Substitutions in a minibinder against a DUF2267 protein

A phenylalanine near the start of the target chain stands out at this site, ringed by side chains from the binder's first helix. The target is a DUF2267 domain-containing protein from Streptomycetaceae, and the binder is a 75-residue minibinder whose third helix covers most of the remaining site. All structures and binding effects here are computed, not measured.

Target sequence: MVATGFSSFDTMVDKANRLLKEIEEAYGWPKERRKQSYAALRSVLHHLRDRLPVDEAVQFGAQLPTLLRGVYYDGWRPAHTPVKMNSEEFFRRVRADFPYAIEGDTEQLVRTVLQALERHVSEGEWNDLKARLPSSLASVMP

Starting binder: MELTEEQKAELAFIIEFIKVYGSDEMVEAVKRRVAEDPWNGYLLAYALMGHVFRRMMNEEFGGEVDEEELRKLLQ

Predicted structure:
């Protein structure tokens, strides 16, 4: 019986899809726009990653659910980090990597993604994630 | 860079995920990259798992698989 191996993978994928669904529900997007919620998640995770020094980015990633950690690490160029960005530049970069129309502003998009992430990690994991983020991003923290 | 025991366990788990949902080419690329530089192999494994998830999402929702992105990852 190999149900535990396949069950673990299916559970991991289902959990990631539930997080994307929460982003969609916050915006009223139908699930046919799953690529759009995915793009929002990816853009936020990548620019948080790129703002951090390599050691901090690794520790931040360690607190993410496994499949989201895959999204987080995709395309990472550690030699080009940390990218200097204040909150305004962070939002600009998130918007640039999100190729869809936004209802509202980019700060709300980031907040929505982070609220969904908060619901999908433990309280301890969330506190560790927050502790590693620059204080300049406090306005978007749930 | 040497991987911790936890990171080695993660790598083994991801390789099994890629065997189930990915391809033999992806598995071999990870193994080859780990042999050259364990840290880069570890990162590739995670990136490929993320790519496989995106592929699964695109297939369910009518999207196309981006072969150019895969080719770049496997370089």
């Amino acid at each position: 019986m190999v149900a535990t191996g396949f069950s673990s993978f299916d559970t991991m994928v289902d959990k990631a899809n539930r997080l994307l669904k929460e982003i969609e529900e916050a915006y009223g997007w139908p699930k046919e726009r799953r690529k759009q919620s995915y793009a929002a998640l990816r853009s936020v995770l990548h620019h948080l990653r790129d703002r951090l020094p390599v050691d901090e980015a690794v520790q931040f990633g360690a607190q993410l659910p496994t499949l989201l950690r895959g999204v987080y690490y995709d395309g990472w160029r550690p030699a080009h980090t940390p990218v200097k960005m204040n909150s305004e530049e962070f939002f600009r970069r998130v918007r640039a990597d999100f190729p869809y129309a936004i209802e509202g502003d980019t700060e709300q998009l980031v907040r929505t993604v982070l609220q969904a992430l908060e619901r999908h990690v433990s309280e301890g994991e969330w506190n560790d994630l927050k502790a590693r983020l620059p204080s300049s991003l406090a306005s978007v923290m749930p | 860079m040497e991987l911790t025991e936890e990171q080695k366990a993660e790598l083994a788990f991801i390789i099994e995920f890629i065997k189930v949902y990915g391809s033999d080419e992806m598995v071999e690329a990870v193994k080859r990259r780990v042999a050259e530089d364990p840290w880069n192999g570890y990162l590739l494994a995670y990136a490929l798992m993320g790519h496989v998830f995106r592929r699964m999402m695109n297939e369910e929702f009518g999207g196309e698989v981006d072969e150019e992105e895969l080719r770049k990852l496997l370089q």

Each variant is built on the running best, initially the starting binder, and compared with it. Target residues are labelled as such, and all others belong to the binder.

The first variant combines F13→R, N58→F and E64→D. F13 in helix 1 rests on target F9 and M12, N58 in helix 3 grazes target K35, and loop residue E64 has no lasting contact. The combination makes predicted binding weaker and is dropped. F58 reaches target K35 and Y38, but R13 only brushes target F9. Putting a charge against a hydrophobic patch is a likely cost, though it is not tested alone.

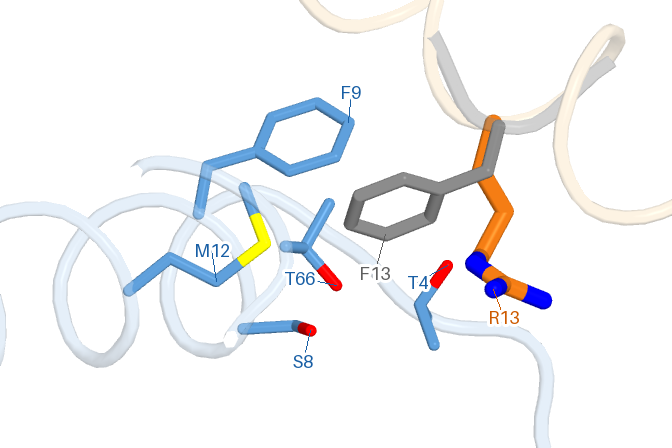
F13→R near target F9, M12 and T66, with the old side chain gray, the new one orange and target residues blue. The close-ups each come from a single predicted structure, whose polar contacts are dashed; the description keeps to bonds found in a majority of the models.

Next come A47→S, F53→Y and M57→I, all in helix 3. A47 skims target G70 and D74, F53 sits among target V13, A16, N17, L20, Y38 and L67, and M57 lies against target R34, K35 and Y38. Carrying these, the binder is predicted to bind better than the running best, and all three are kept. Y53 retains most of the ring's packing and hydrogen-bonds to the side chain and backbone of target N17. S47 bonds to the backbone of target Y73, while I57 keeps the methionine's partners. The added hydroxyls plausibly help by pairing with polar groups, but no one substitution can take the credit.

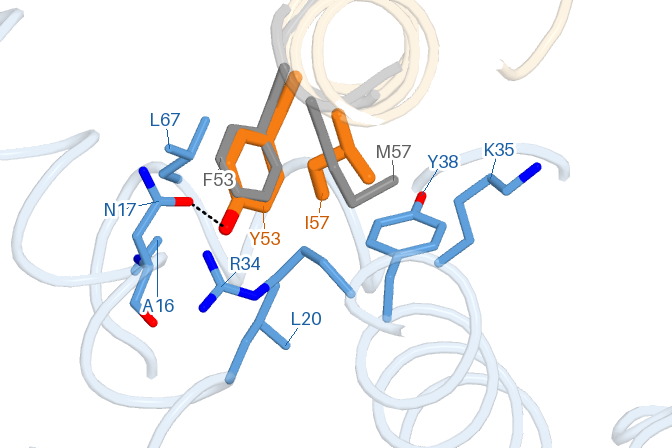
F53→Y and M57→I with target A16, N17, L20, R34, K35, Y38 and L67.

G50→A adds a methyl group in helix 3, where glycine makes only glancing contact with target Y38, G70 and V71. With it, the modelled hold on the target tightens, and A50 joins the running best. The alanine fits against target G70 and D74. R54 gains a hydrogen bond to target Y38, while S47 gives up its bond to target Y73 and pairs with target D74. The methyl probably fills space over the target's glycine, and alanine may also steady the helix.

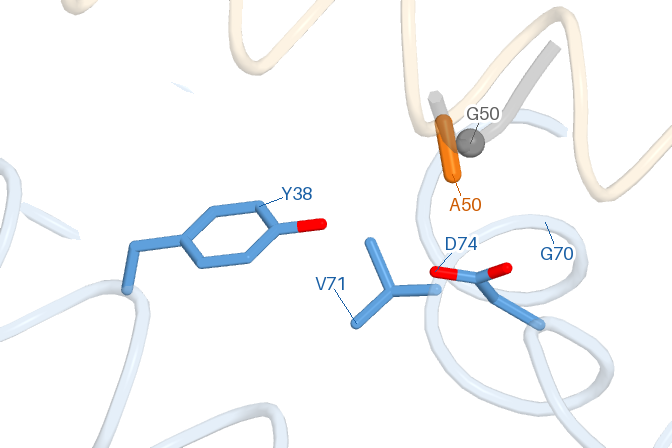
G50→A with target Y38, G70, V71 and D74.

V20→I enlarges a helix 1 side chain that touches target T4, F6 and F9. Introducing it is expected to leave binding essentially intact, and V20 stays. I20 keeps target F6 and F9 but loses target T4, so the extra carbon seems to find nothing useful to fill.

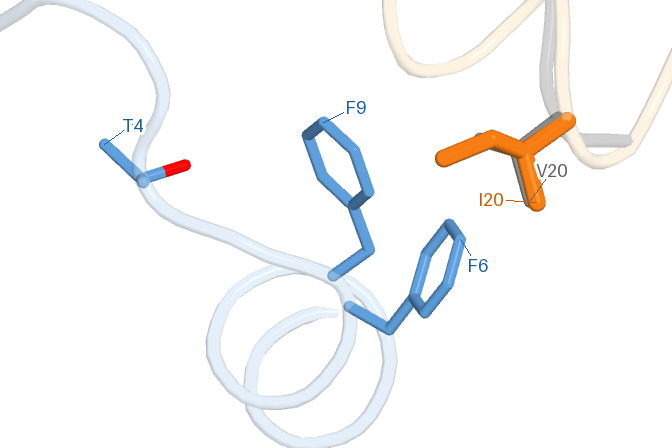
V20→I with target T4, F6 and F9.

Q7→F, Y53→R and R54→A come together. Q7 in helix 1 grazes target V58, and Y53 fills the pocket beside target N17. R54 in helix 3 bonds to target Y38 and forms a salt bridge with target D74, despite the nearby positive charge of target R42. This variant loses a great deal of predicted affinity and is discarded. The binder sits differently, with F7 on target K35, R53 paired with target D74 and A54 out of contact. Arginine probably suits the largely hydrophobic pocket poorly, and removing R54 may compound the loss.

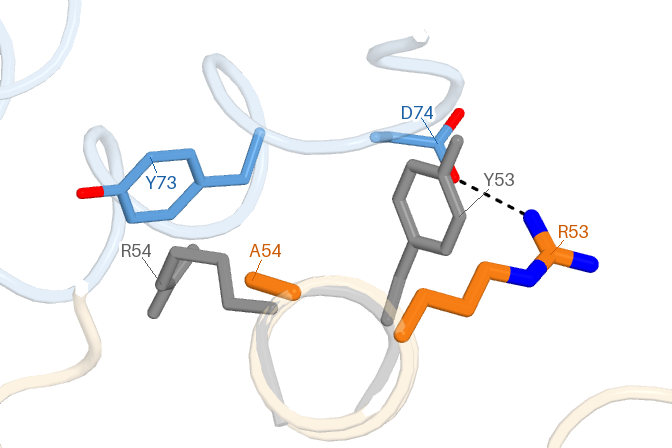
Y53→R and R54→A with target Y73 and D74, the old binder laid onto the new pose.

Another variant carries Y46→F, Y53→A and E69→V. Y46 in helix 3 lies across target T66, R69, G70 and Y73, hydrogen-bonding to the arginine. Y53 occupies its pocket, and E69 in helix 4 sits near the like-charged target D74. The set makes computed binding weaker and is not kept. F46 preserves the packing without the bond, V69 is out of contact, and A53 reaches only target L67. The emptied pocket likely outweighs any relief of charge repulsion.

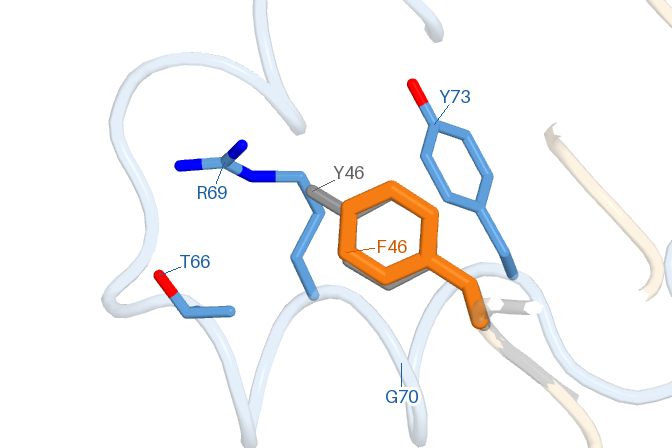
Y46→F with target T66, R69, G70 and Y73.

F61→T removes a ring at the end of helix 3 that leans on target K31, E32 and R34. Carrying it, the binder is predicted to bind much like the running best, which keeps F61. T61 touches only target E32. A ring laid over these flexible, charged side chains apparently adds little.

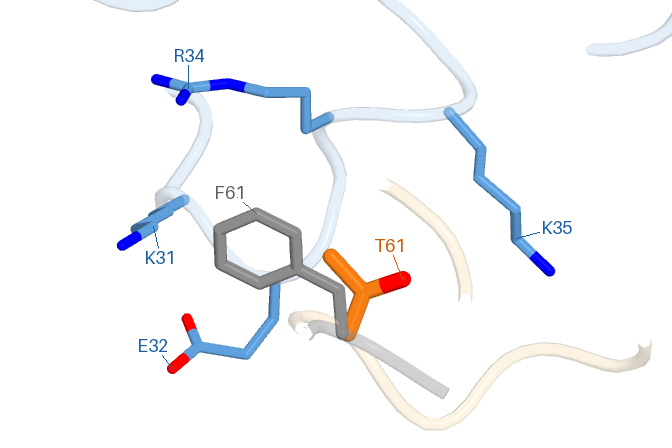
F61→T with target K31, E32, R34 and K35.

F17→W, Y21→L and Y53→M change three aromatics. In helix 1, F17 contacts target F9, M12 and V13, while Y21 touches target F9 and bonds to target D10. Y53 bonds to target N17 within its pocket. With these substitutions, the modelled hold loosens sharply, and none is kept. W17 adds target L67, L21 touches target T4 and F9 but has no hydrogen bond, and M53 retains only target Y38 and L67. Losing both tyrosines' bonds and much of the pocket packing is a plausible cause.

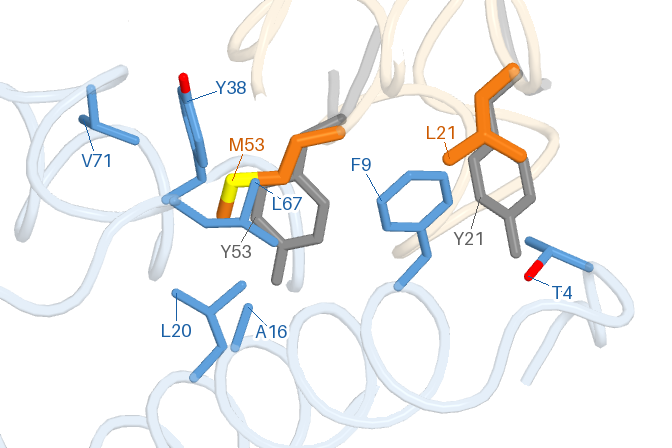
Y53→M and Y21→L with target T4, F9, A16, L20, Y38 and L67.

Y46→L replaces the ring that covers target T66, R69, G70 and Y73. Introducing it should, by prediction, leave binding about where it is, and Y46 remains. L46 still meets target R69, G70 and Y73, and E10 picks up target T66. The tyrosine's hydrogen bond to target R69 appears dispensable.

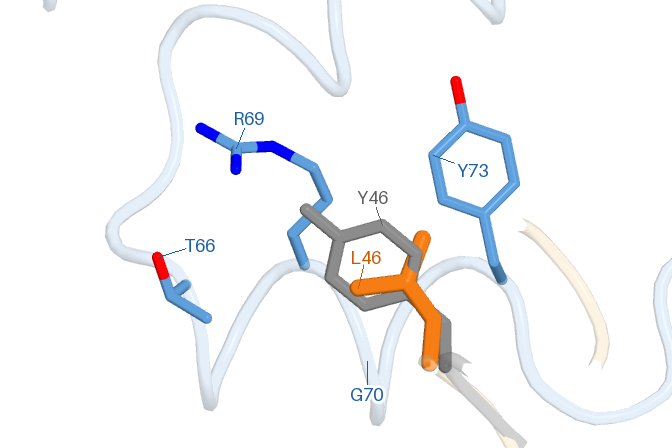
Y46→L with target T66, R69, G70 and Y73.

R54→P replaces the helix 3 arginine that engages target Y38 and D74. The variant loses much of its predicted affinity and is set aside. P54 makes no lasting contact, Y53 loses target A16 and its bond to the backbone of target N17, and even the distant Y21 loses its bond to target D10. Proline lacks the amide hydrogen that a helix needs, so backbone distortion may matter as much as the missing arginine.

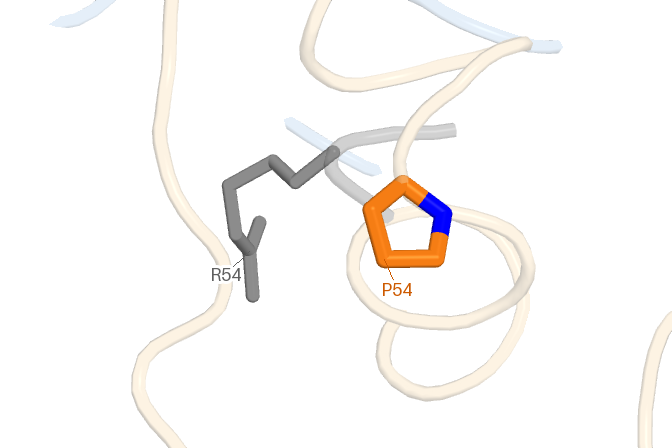
R54→P with the old binder laid onto the new pose and no target residue close enough to draw.

E16→D shortens a helix 1 side chain lying against target F9. It makes computed binding no different to speak of, so E16 is retained. D16 touches the same ring, which suggests that the extra length is unnecessary.

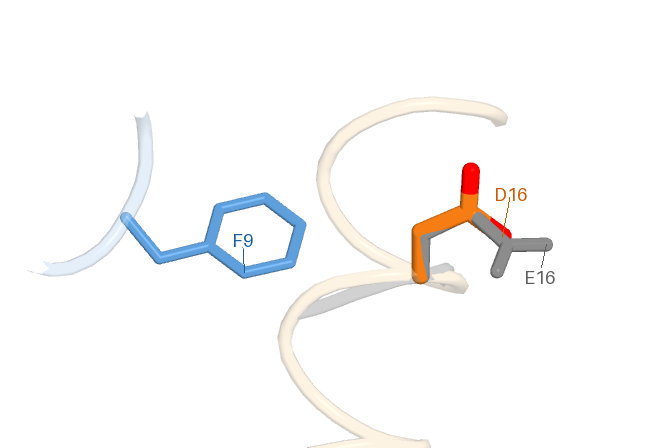
E16→D beside target F9.

F13→Y, Y46→L and Y53→E are tried together. F13 touches target F9, M12 and T66, Y46 covers the surface around target G70, and Y53 sits by target A16, N17 and L20. Carrying them, the binder is predicted to bind far worse than the running best, which stands. Y13 gains a bond to the backbone of target S8 and L46 packs as it does alone, but E53 reaches only target L67. Since Y46→L is tolerated by itself, a carboxylate at the hydrophobic pocket is the leading suspect, although Y13 may contribute.

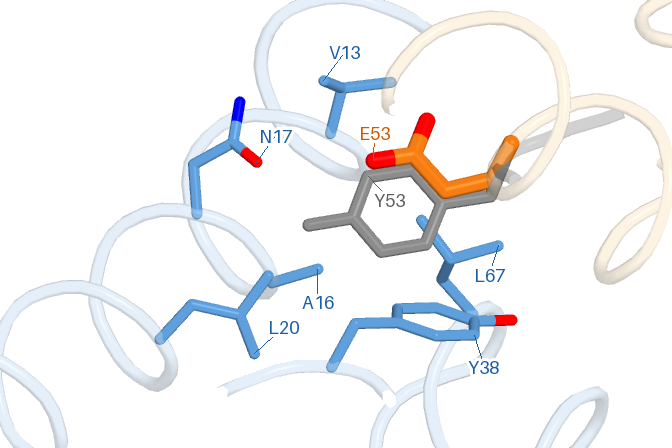
Y53→E with target V13, A16, N17, L20, Y38 and L67.

The next variant has E10→W, S47→T and F61→V. E10 in helix 1 forms a salt bridge with target R69, S47 bonds to target D74, and F61 leans on target K31, E32 and R34. With these, the modelled hold is about unchanged, and the running best stays. W10 rests on target T66, T47 touches target D74 without bonding, and V61 meets target E32 and K35. E60 gains a salt bridge to target K31. The lost interactions may be minor, or the new ones may offset them.

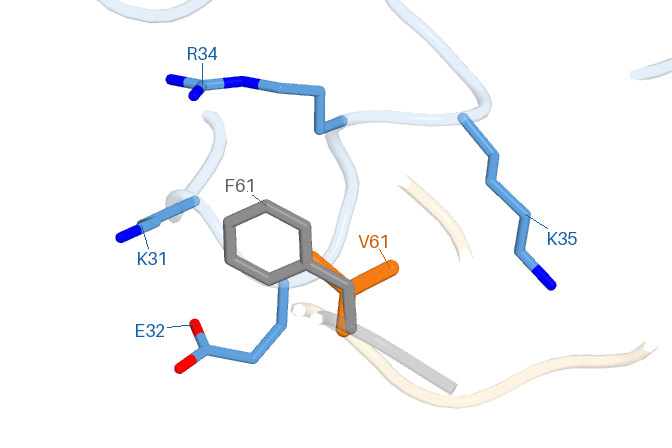
F61→V with target K31, E32, R34 and K35.

E16→A, S47→Q and M49→A follow. E16 touches target F9, S47 bonds to target D74, and M49 in helix 3 nestles among target M12, T66 and L67. Introducing them is expected to lower binding, and they are dropped. A16 only grazes target F9, A49 scarcely reaches target L67, and Q47 bonds to the backbone of target Y73. Lost hydrophobic packing, particularly the methionine's, is a reasonable explanation that this variant cannot isolate.

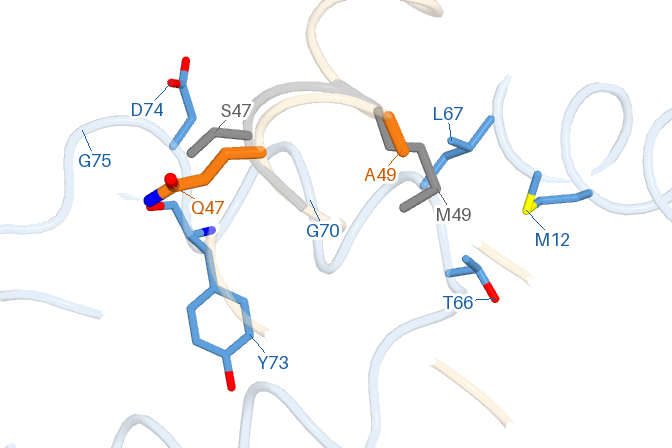
S47→Q and M49→A with target M12, T66, L67, Y73 and D74.

Y46→T, Y53→L and I57→L run along helix 3. Y46 spans target T66, R69, G70 and Y73, Y53 fills the pocket by target N17, and I57 meets target R34, K35 and Y38. The variant suffers a large loss of predicted affinity and is discarded. T46 keeps only target Y73 and L53 only target L67, while L57 trades target K35 for target L20. R54 also loses its hydrogen bond and salt bridge. Leucine at 53 probably replaces neither the tyrosine's reach nor its bonding, though the other substitutions may add to the loss.

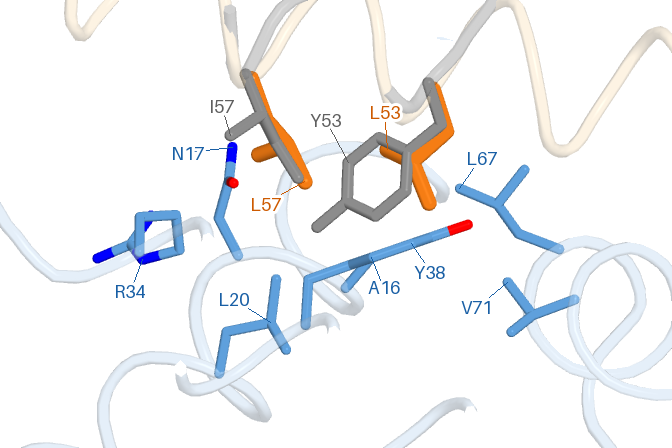
Y53→L and I57→L with target A16, N17, L20, R34, Y38 and L67.

Y46→N puts a small polar residue in place of the ring over target T66, R69, G70 and Y73. Predicted binding comes out about the same, and Y46 stays. N46 touches just target G70 and Y73. Together with the leucine result, this suggests that the position depends little on an aromatic ring, however extensive its contacts look.

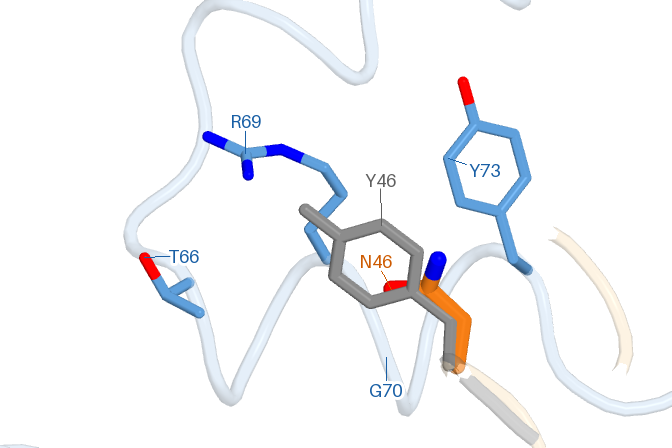
Y46→N with target T66, R69, G70 and Y73.

E10→W, F17→Y and F61→K are combined. E10 pairs with target R69, F17 lies on target F9, M12 and V13, and F61 on target K31, E32 and R34. Carrying these, the binder is predicted to bind far worse than the running best, and none is adopted. W10 touches target T66, Y17 loses target V13, and K61 has no stable partner. W10 and other replacements of F61 are tolerated in earlier variants, so a hydroxyl pressed into the hydrophobic patch by Y17 is a plausible cause. Repulsion between K61 and the target's basic residues is another, and the contacts alone do not explain so large a drop.

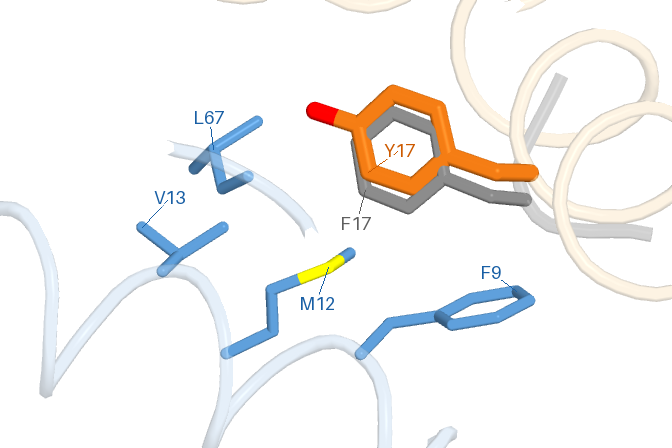
F17→Y with target F9, M12, V13 and L67.

The best design overall carries A47→S, G50→A, F53→Y and M57→I. It is predicted to bind far better than the starting binder, and its interface is modelled with confidence.

Final binder: MELTEEQKAELAFIIEFIKVYGSDEMVEAVKRRVAEDPWNGYLLAYSLMAHVYRRMINEEFGGEVDEEELRKLLQ

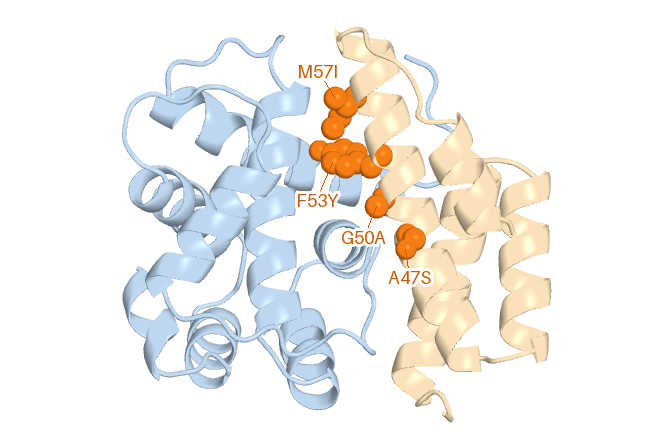
The whole final complex, with the target pale blue, the binder pale orange and side chains that differ from the start as orange spheres.

Against this target, the predictions favor an unbroken helix 3 with tyrosine at 53, its ring among target V13, A16, L20, Y38 and L67 and its hydroxyl bonded to target N17. Every variant replacing that tyrosine fares worse, though always alongside other substitutions. Alanine at 50, facing target G70, is the only gain shown in isolation. Serine at 47, methionine at 49, arginine at 54 and isoleucine at 57 complete the favored face, with their individual shares unresolved. On helix 1, the predictions favor phenylalanines at 13 and 17 against target F9 and M12, with Y21 bonding to target D10, again on evidence from combined substitutions.

Positions 16, 20, 46 and 61 accept the single substitutions tried, and position 10 also looks flexible. The things to avoid are proline at 54 and, less certainly, charged, small or aliphatic residues at 53, a trimmed side chain at 49, and added polarity at 13 or 17.